# Mutating a minibinder against a Paenibacillus DUF1643 protein

The target is a DUF1643 domain-containing protein from Paenibacillus. Its binding site spans helices, strands and loops, mixing hydrophobic side chains with charged ones.

Target sequence: MSRICFPKEIMSSPKRYYLRISWDKTKPILTALLLNPSKANHIKSDATSNFMVDFAKANGFGTLILVNVISFIEPKSTKLKLYNSAFDEINKKYVRRALKLGSEIIVGWGEKGEFAALQLSDLIEEFKYKMVCFRYNQNRSPTQATYMLRIMRKEKKEPQDLKVIKFEK

The starting minibinder, 84 residues long: GFRMSPRARAMLEREAERQSRELFGDEFDLSEFTPSEIMEILRLLLYAILRANGMNYSYEDIYSDSLDSDFVDDFLDDYFRRRR

Modelled complex:
Amino acid sequence: MSRICFPKEIMSSPKRYYLRISWDKTKPILTALLLNPSKANHIKSDATSNFMVDFAKANGFGTLILVNVISFIEPKSTKLKLYNSAFDEINKKYVRRALKLGSEIIVGWGEKGEFAALQLSDLIEEFKYKMVCFRYNQNRSPTQATYMLRIMRKEKKEPQDLKVIKFEK
Amino acid sequence: GFRMSPRARAMLEREAERQSRELFGDEFDLSEFTPSEIMEILRLLLYAILRANGMNYSYEDIYSDSLDSDFVDDFLDDYFRRRR
């Protein structure tokens, strides 16, 4: 299993723009557009990235690309740190490339990601034809992957038991 | 503020392109970004490299006079030489 991220020095970087995890390059690519990056990188995994990899494997994919509506790895932040113009444009270019490469896109930025997702609305509309999500929150945002992982564990289900629905918001 | 030398910029540009090429292959290069976006990418990469090697700079320090360009040149020369 290969793991490649940008920047590679993610353990020391406040931002991650892109993470690619491959285990079978003969199979399709799943792109996940989530809320904000975890500490996962080219060396280390975390619970969310492992969950998304296991989900992708169970659904016949050979590569997972992780991108986010917010590039900061900030557990706590002011709105200013999560949402600056320089961050949006660089991140948007990485997101565009990831959305283009995926044969399917799973979205899951949650309620907290709605404002950041507005900056990507043109990309979301352009690639919506191949977008799915696990479920919608009450405000119609796509439920975060971390919440779905928690639900799966609580219900003692496996990644292959999870279903997706077309993203139509 | 900190002024990245042409030498440091060149080293960081090559590294940013190398990391991006691992992700995207030959289809990707930094020409997709504006000059200001490239500089922000290079500053982020410099910050991450400095921190990974035990240097205790803040993110704001890479925009300030507290970061010396000759030090950065020497540090990056050694860092990239060790990785070849």
């Amino acid at each position: 299993m290969s793991r490649i991220c940008f920047p590679k020095e993610i353990m020391s970087s406040p931002k991650r723009y892109y993470l690619r995890i491959s285990w079978d390059k003969t199979k399709p690519i799943l792109t996940a557009l989530l809320l904000n990056p975890s500490k996962a990188n080219h060396i280390k995994s975390d619970a969310t990235s492992n969950f998304m990899v296991d989900f992708a494997k169970a659904n016949g994919f050979g590569t997972l690309i992780l991108v986010n509506v917010i590039s900061f790895i900030e557990p706590k932040s002011t709105k200013l740190k999560l949402y600056n113009s320089a961050f949006d444009e660089i991140n948007k270019k990485y997101v565009r490339r990831a959305l283009k490469l995926g044969s399917e896109i799973i979205v899951g930025w949650g309620e907290k990601g709605e404002f950041a997702a507005l900056q990507l609305s043109d990309l979301i509309e352009e690639f919506k034809y191949k977008m799915v999500c696990f479920r919608y929150n009450q405000n119609r945002s796509p439920t975060q992957a971390t919440y779905m992982l928690r639900i799966m564990r609580k219900e003692k289900k496996e990644p292959q038991d999870l279903k997706v629905i077309k993203f139509e918001k | 503020g900190f002024r990245m030398s042409p030498r440091a910029r060149a080293m960081l540009e090559r590294e940013a392109e190398r990391q991006s090429r691992e992700l995207f292959g030959d289809e990707f290069d930094l020409s997709e970004f504006t000059p200001s976006e490239i500089m922000e990418i290079l500053r982020l990469l410099l910050y991450a490299i400095l921190r990974a090697n035990g240097m205790n700079y803040s993110y704001e320090d890479i925009y300030s006079d507290s970061l010396d360009s000759d030090f950065v040149d020497d540090f990056l020369d050694d860092y990239f030489r060790r990785r070849r």

All structures and binding changes here are computed predictions, not measurements. Each mutant is made from the best binder so far, called the baseline, and compared with it.

1. What does an added hydroxyl do in F33Y? The binder's Phe33 lies in a loop and rests against target residues Ile90, Lys93 and Tyr94. Predicted affinity falls sharply, and phenylalanine stays. The mutant cannot be placed reliably on the target, so the reason is uncertain, but this patch may lack the room or a polar partner for a hydroxyl.

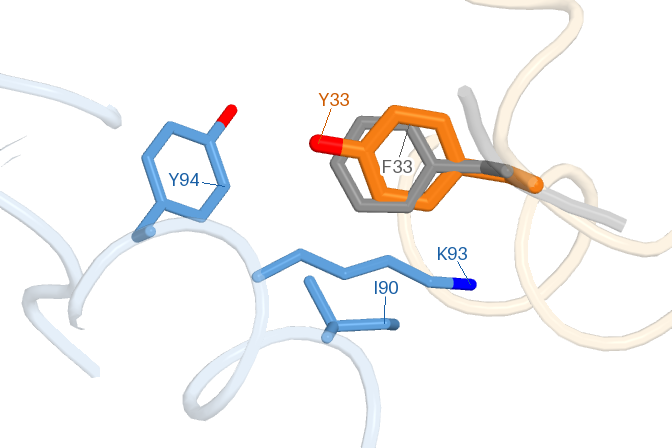
F33Y, with the old side chain in gray, the new one in orange, and target residues Ile90, Lys93 and Tyr94 in blue. Here and below, any dashes link polar atoms that lie close in one sampled model; a bond that most other predictions lack is treated as absent in the text.

2. Does N56E, which adds a negative charge to a binder loop, make a difference? Asn56 has no lasting contact with the target. Predicted affinity is about the same, and the baseline stands. Glutamate finds no steady partner either, which probably explains the indifference.

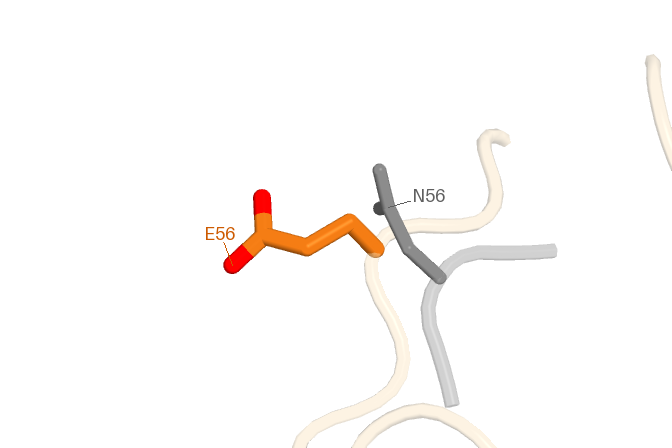
N56E, with no target residue near enough to draw.

3. What happens when E32D shortens an acidic side chain? The binder's loop residue Glu32 forms a salt bridge with target Arg97 and a backbone hydrogen bond to target Lys93. Predicted affinity hardly moves, so the mutation is not kept. Aspartate makes both interactions too, suggesting that either length will serve.

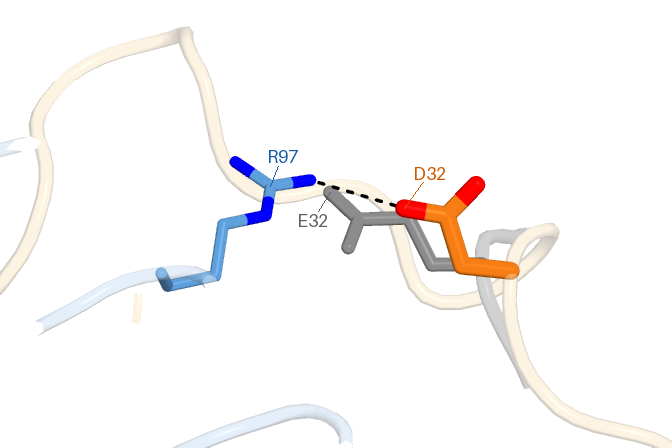
E32D beside target Arg97.

4. How does L44D, a swap from hydrophobic to acidic, play out? Leu44, in the binder's second helix, touches the target's Pro7, Pro14, Lys15 and Tyr17. Predicted affinity falls, and leucine stays. No dependable bound structure emerges. Although the lysine offers an opposite charge, aspartate is costly to strip of water and probably covers the proline rings poorly.

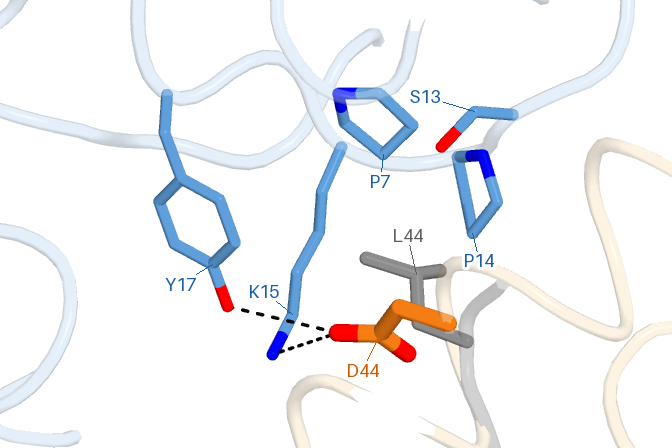
L44D among target residues Pro7, Ser13, Pro14, Lys15 and Tyr17.

5. What about trimming the next residue with L45A? The binder's Leu45 only grazes target Pro7 and Glu9. The result is a steep fall in predicted affinity, leaving the baseline in place. The mutant's position on the target is uncertain, and such light contacts do not explain so large a loss. Leucine may be supporting the binder's own fold.

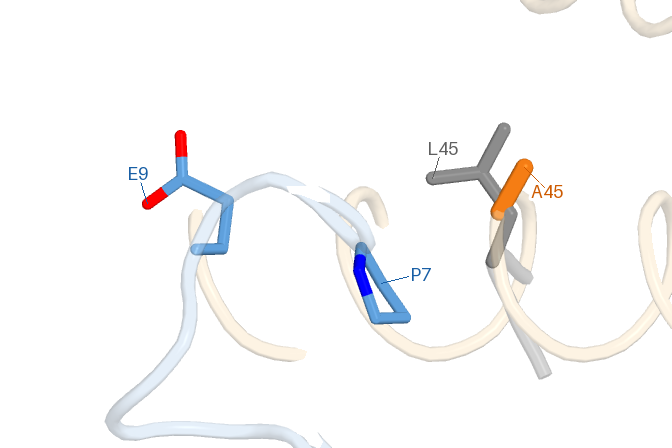
L45A near target Pro7 and Glu9.

6. How does the second helix respond to A52E? The binder's Ala52 sits against target Glu9 and makes a backbone hydrogen bond to target Ser12. Predicted affinity rises, and this mutant becomes the baseline. Glu52 merely brushes Ser12, and binder Phe24 loses its contact with target Leu101. These changes offer no clear explanation for the gain.

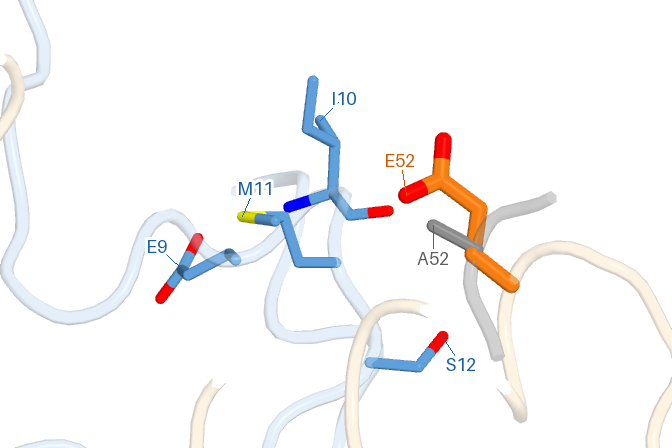
A52E with target residues Glu9, Ile10, Met11 and Ser12.

7. What does extra bulk do one helical turn earlier, in A48I? In the baseline, the binder's Ala48 touches target Ser12 and Ser13. Predicted affinity rises, so A48I is carried forward with A52E. Isoleucine contacts the target's Pro7, Glu9 and Ser13. Its branched side chain probably fills space that alanine's methyl group leaves open, reaching the nonpolar proline ring.

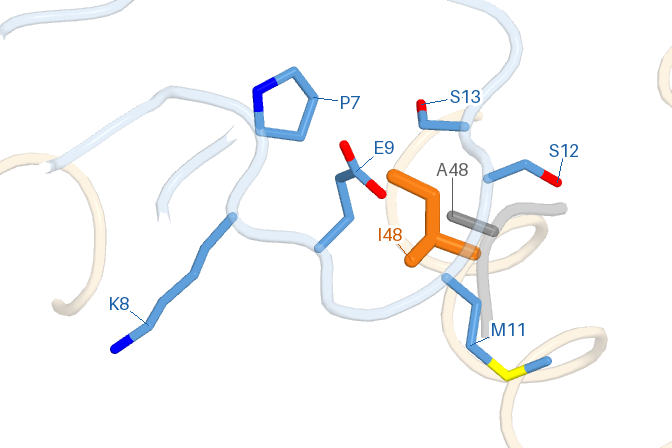
A48I with nearby target residues, including Pro7, Glu9, Ser12 and Ser13.

8. How does F33Y behave on this baseline? The binder's Phe33 still lies against target Ile90, Lys93 and Tyr94. Predicted affinity falls a long way, and the mutation is dropped. Tyr33 keeps only the Lys93 contact. Nearby, binder Glu27 loses a salt bridge to target Arg97, and binder Glu32 loses its backbone hydrogen bond to Lys93. Accommodating the hydroxyl seems to disturb the surrounding loop.

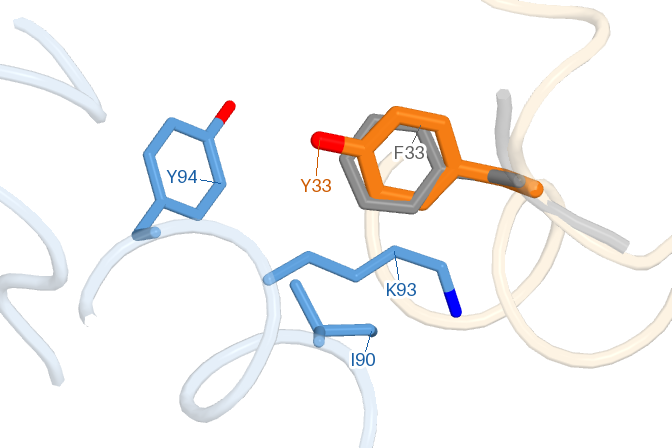
F33Y beside target Ile90, Lys93 and Tyr94.

9. What comes of exchanging a ring for a flexible chain in Y59M? Tyr59, in the binder's third helix, leans on target Pro14. Predicted affinity holds roughly level, and tyrosine stays. Methionine touches the same proline, while binder Phe28 picks up a contact with target Arg97. Covering Pro14 from here apparently does not require an aromatic ring.

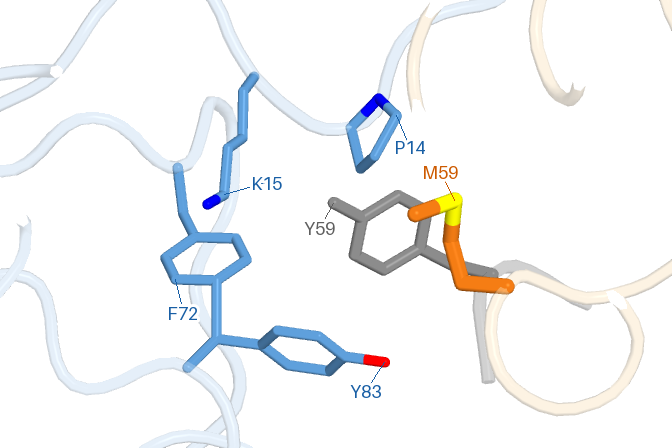
Y59M with target residues Pro14, Lys15, Phe72 and Tyr83.

10. And if E60W puts a large ring next door? The binder's Glu60 has no stable partner on the target. There is little change in predicted affinity, so the baseline remains. Tryptophan just skims target Phe72, and binder Phe28 again gains contact with target Arg97. The new ring probably buries too little surface to matter.

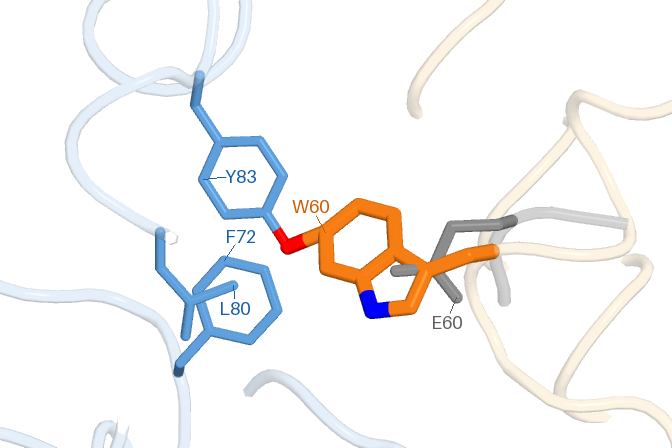
E60W near target Phe72, Leu80 and Tyr83.

11. What is the effect of removing a loop charge with E27I? The binder's Glu27 forms a salt bridge with target Arg97. Predicted affinity falls, and glutamate is retained. Isoleucine makes no consistent target contact. Elsewhere, binder Leu23 gains a contact with target Cys5, while binder Glu22 and Glu40 lose their packing against target Ile4 and Ile90, respectively. The missing charge pair is the simplest explanation, though these shifts may contribute.

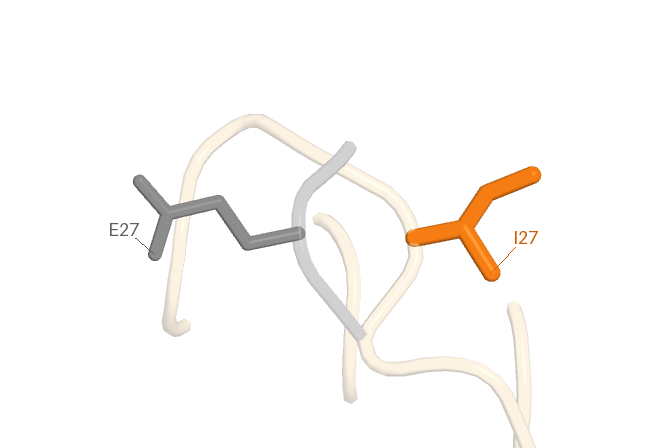
E27I, with the old binder overlaid on the new pose and no target residue close enough to draw.

12. How does a larger side chain fare in L45W? The binder's Leu45 now makes only a glancing contact with target Pro7. Predicted affinity falls heavily, and the baseline is unchanged. This mutant has no convincing bound arrangement. Since alanine and tryptophan both do badly, the position may need something of leucine's size and shape, perhaps to seat the second helix.

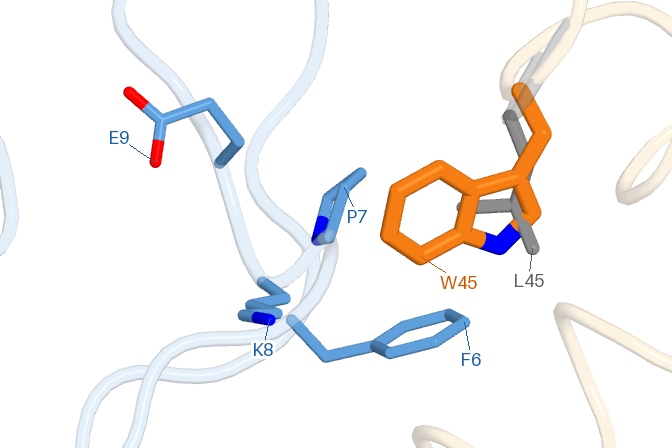
L45W with target residues Phe6, Pro7, Lys8 and Glu9.

13. What does S20H do in the binder's first helix? Ser20 barely reaches target Phe6 and Tyr94. Predicted affinity rises, and S20H joins the baseline. Histidine packs against both rings and forms a hydrogen bond with Tyr94, while binder Phe28 gains contacts with target Lys93 and Arg97. A polar ring plausibly suits this spot because it offers both a flat packing surface and a partner for the tyrosine hydroxyl.

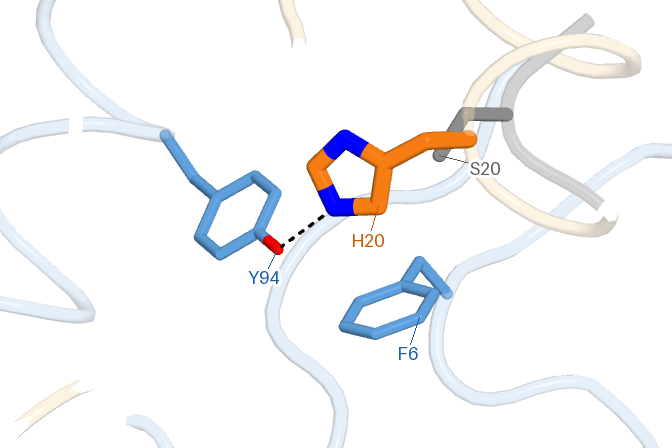
S20H beside target Phe6 and Tyr94.

14. With His20 in the binder, what does F33Y do? Phe33 again starts out touching target Ile90, Lys93 and Tyr94. Predicted affinity falls, so phenylalanine remains. Tyr33 touches only Lys93, and binder Phe28 loses contact with Lys93 and Tyr94, although binder Glu52 gains packing against target Ser12. The loss on different baselines suggests a local mismatch between the hydroxyl and this patch.

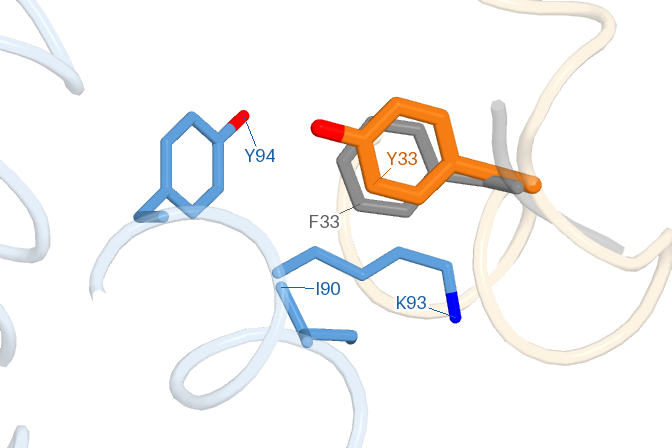
F33Y with target Ile90, Lys93 and Tyr94 alongside.

15. Does an aromatic ring in a loop, M55Y, change anything? The binder's Met55 makes no persistent contact with the target. Predicted affinity stays about where it is, and the mutation is not adopted. Tyrosine does not engage the target either, so this position probably lies outside the interface.

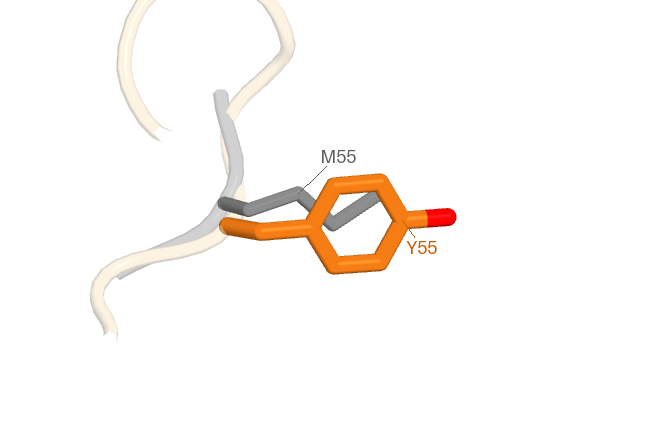
M55Y, with no target residue within drawing distance.

The best design is S20H/A48I/A52E, with a predicted affinity far above that of the starting binder.

Its sequence: GFRMSPRARAMLEREAERQHRELFGDEFDLSEFTPSEIMEILRLLLYIILRENGMNYSYEDIYSDSLDSDFVDDFLDDYFRRRR

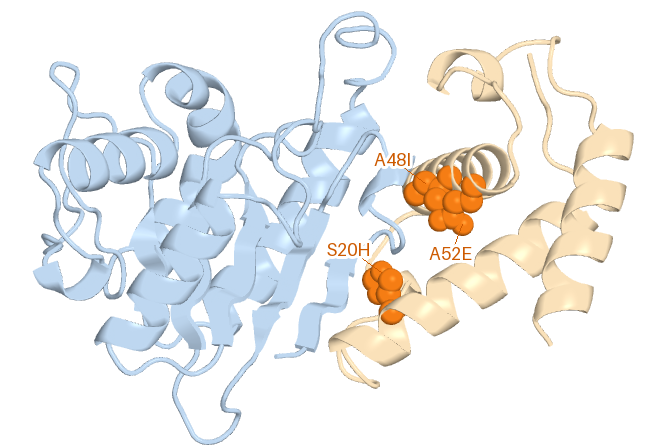
The whole final complex, with the target in pale blue, the binder in pale orange and the side chains that differ from the start as orange spheres.

So what does this target want from a binder? The predictions favor close packing on two neighboring patches. Around the target's Phe6, Ile90, Lys93 and Tyr94, they favor phenylalanine at binder position 33 and a ring that can hydrogen bond, histidine, at 20. The binder's Gln19, Phe24, Phe28 and Ile41 also pack here, though no mutant tests them. Along the target stretch from Pro7 to Lys15, they favor aliphatic side chains on the binder's second helix: leucine at 44, isoleucine at 48, and leucine at 45 despite its light contact.

Among the binder's charged residues, the predictions favor glutamate at 27, facing target Arg97, and at 52, where the reason is unclear. The mutations tried at binder positions 32, 55, 56, 59 and 60 make little predicted difference. The changes to avoid are a hydroxyl on the ring at 33, an aspartate at 44, a much smaller or larger side chain at 45, and trading the salt bridge at 27 for a hydrophobic residue.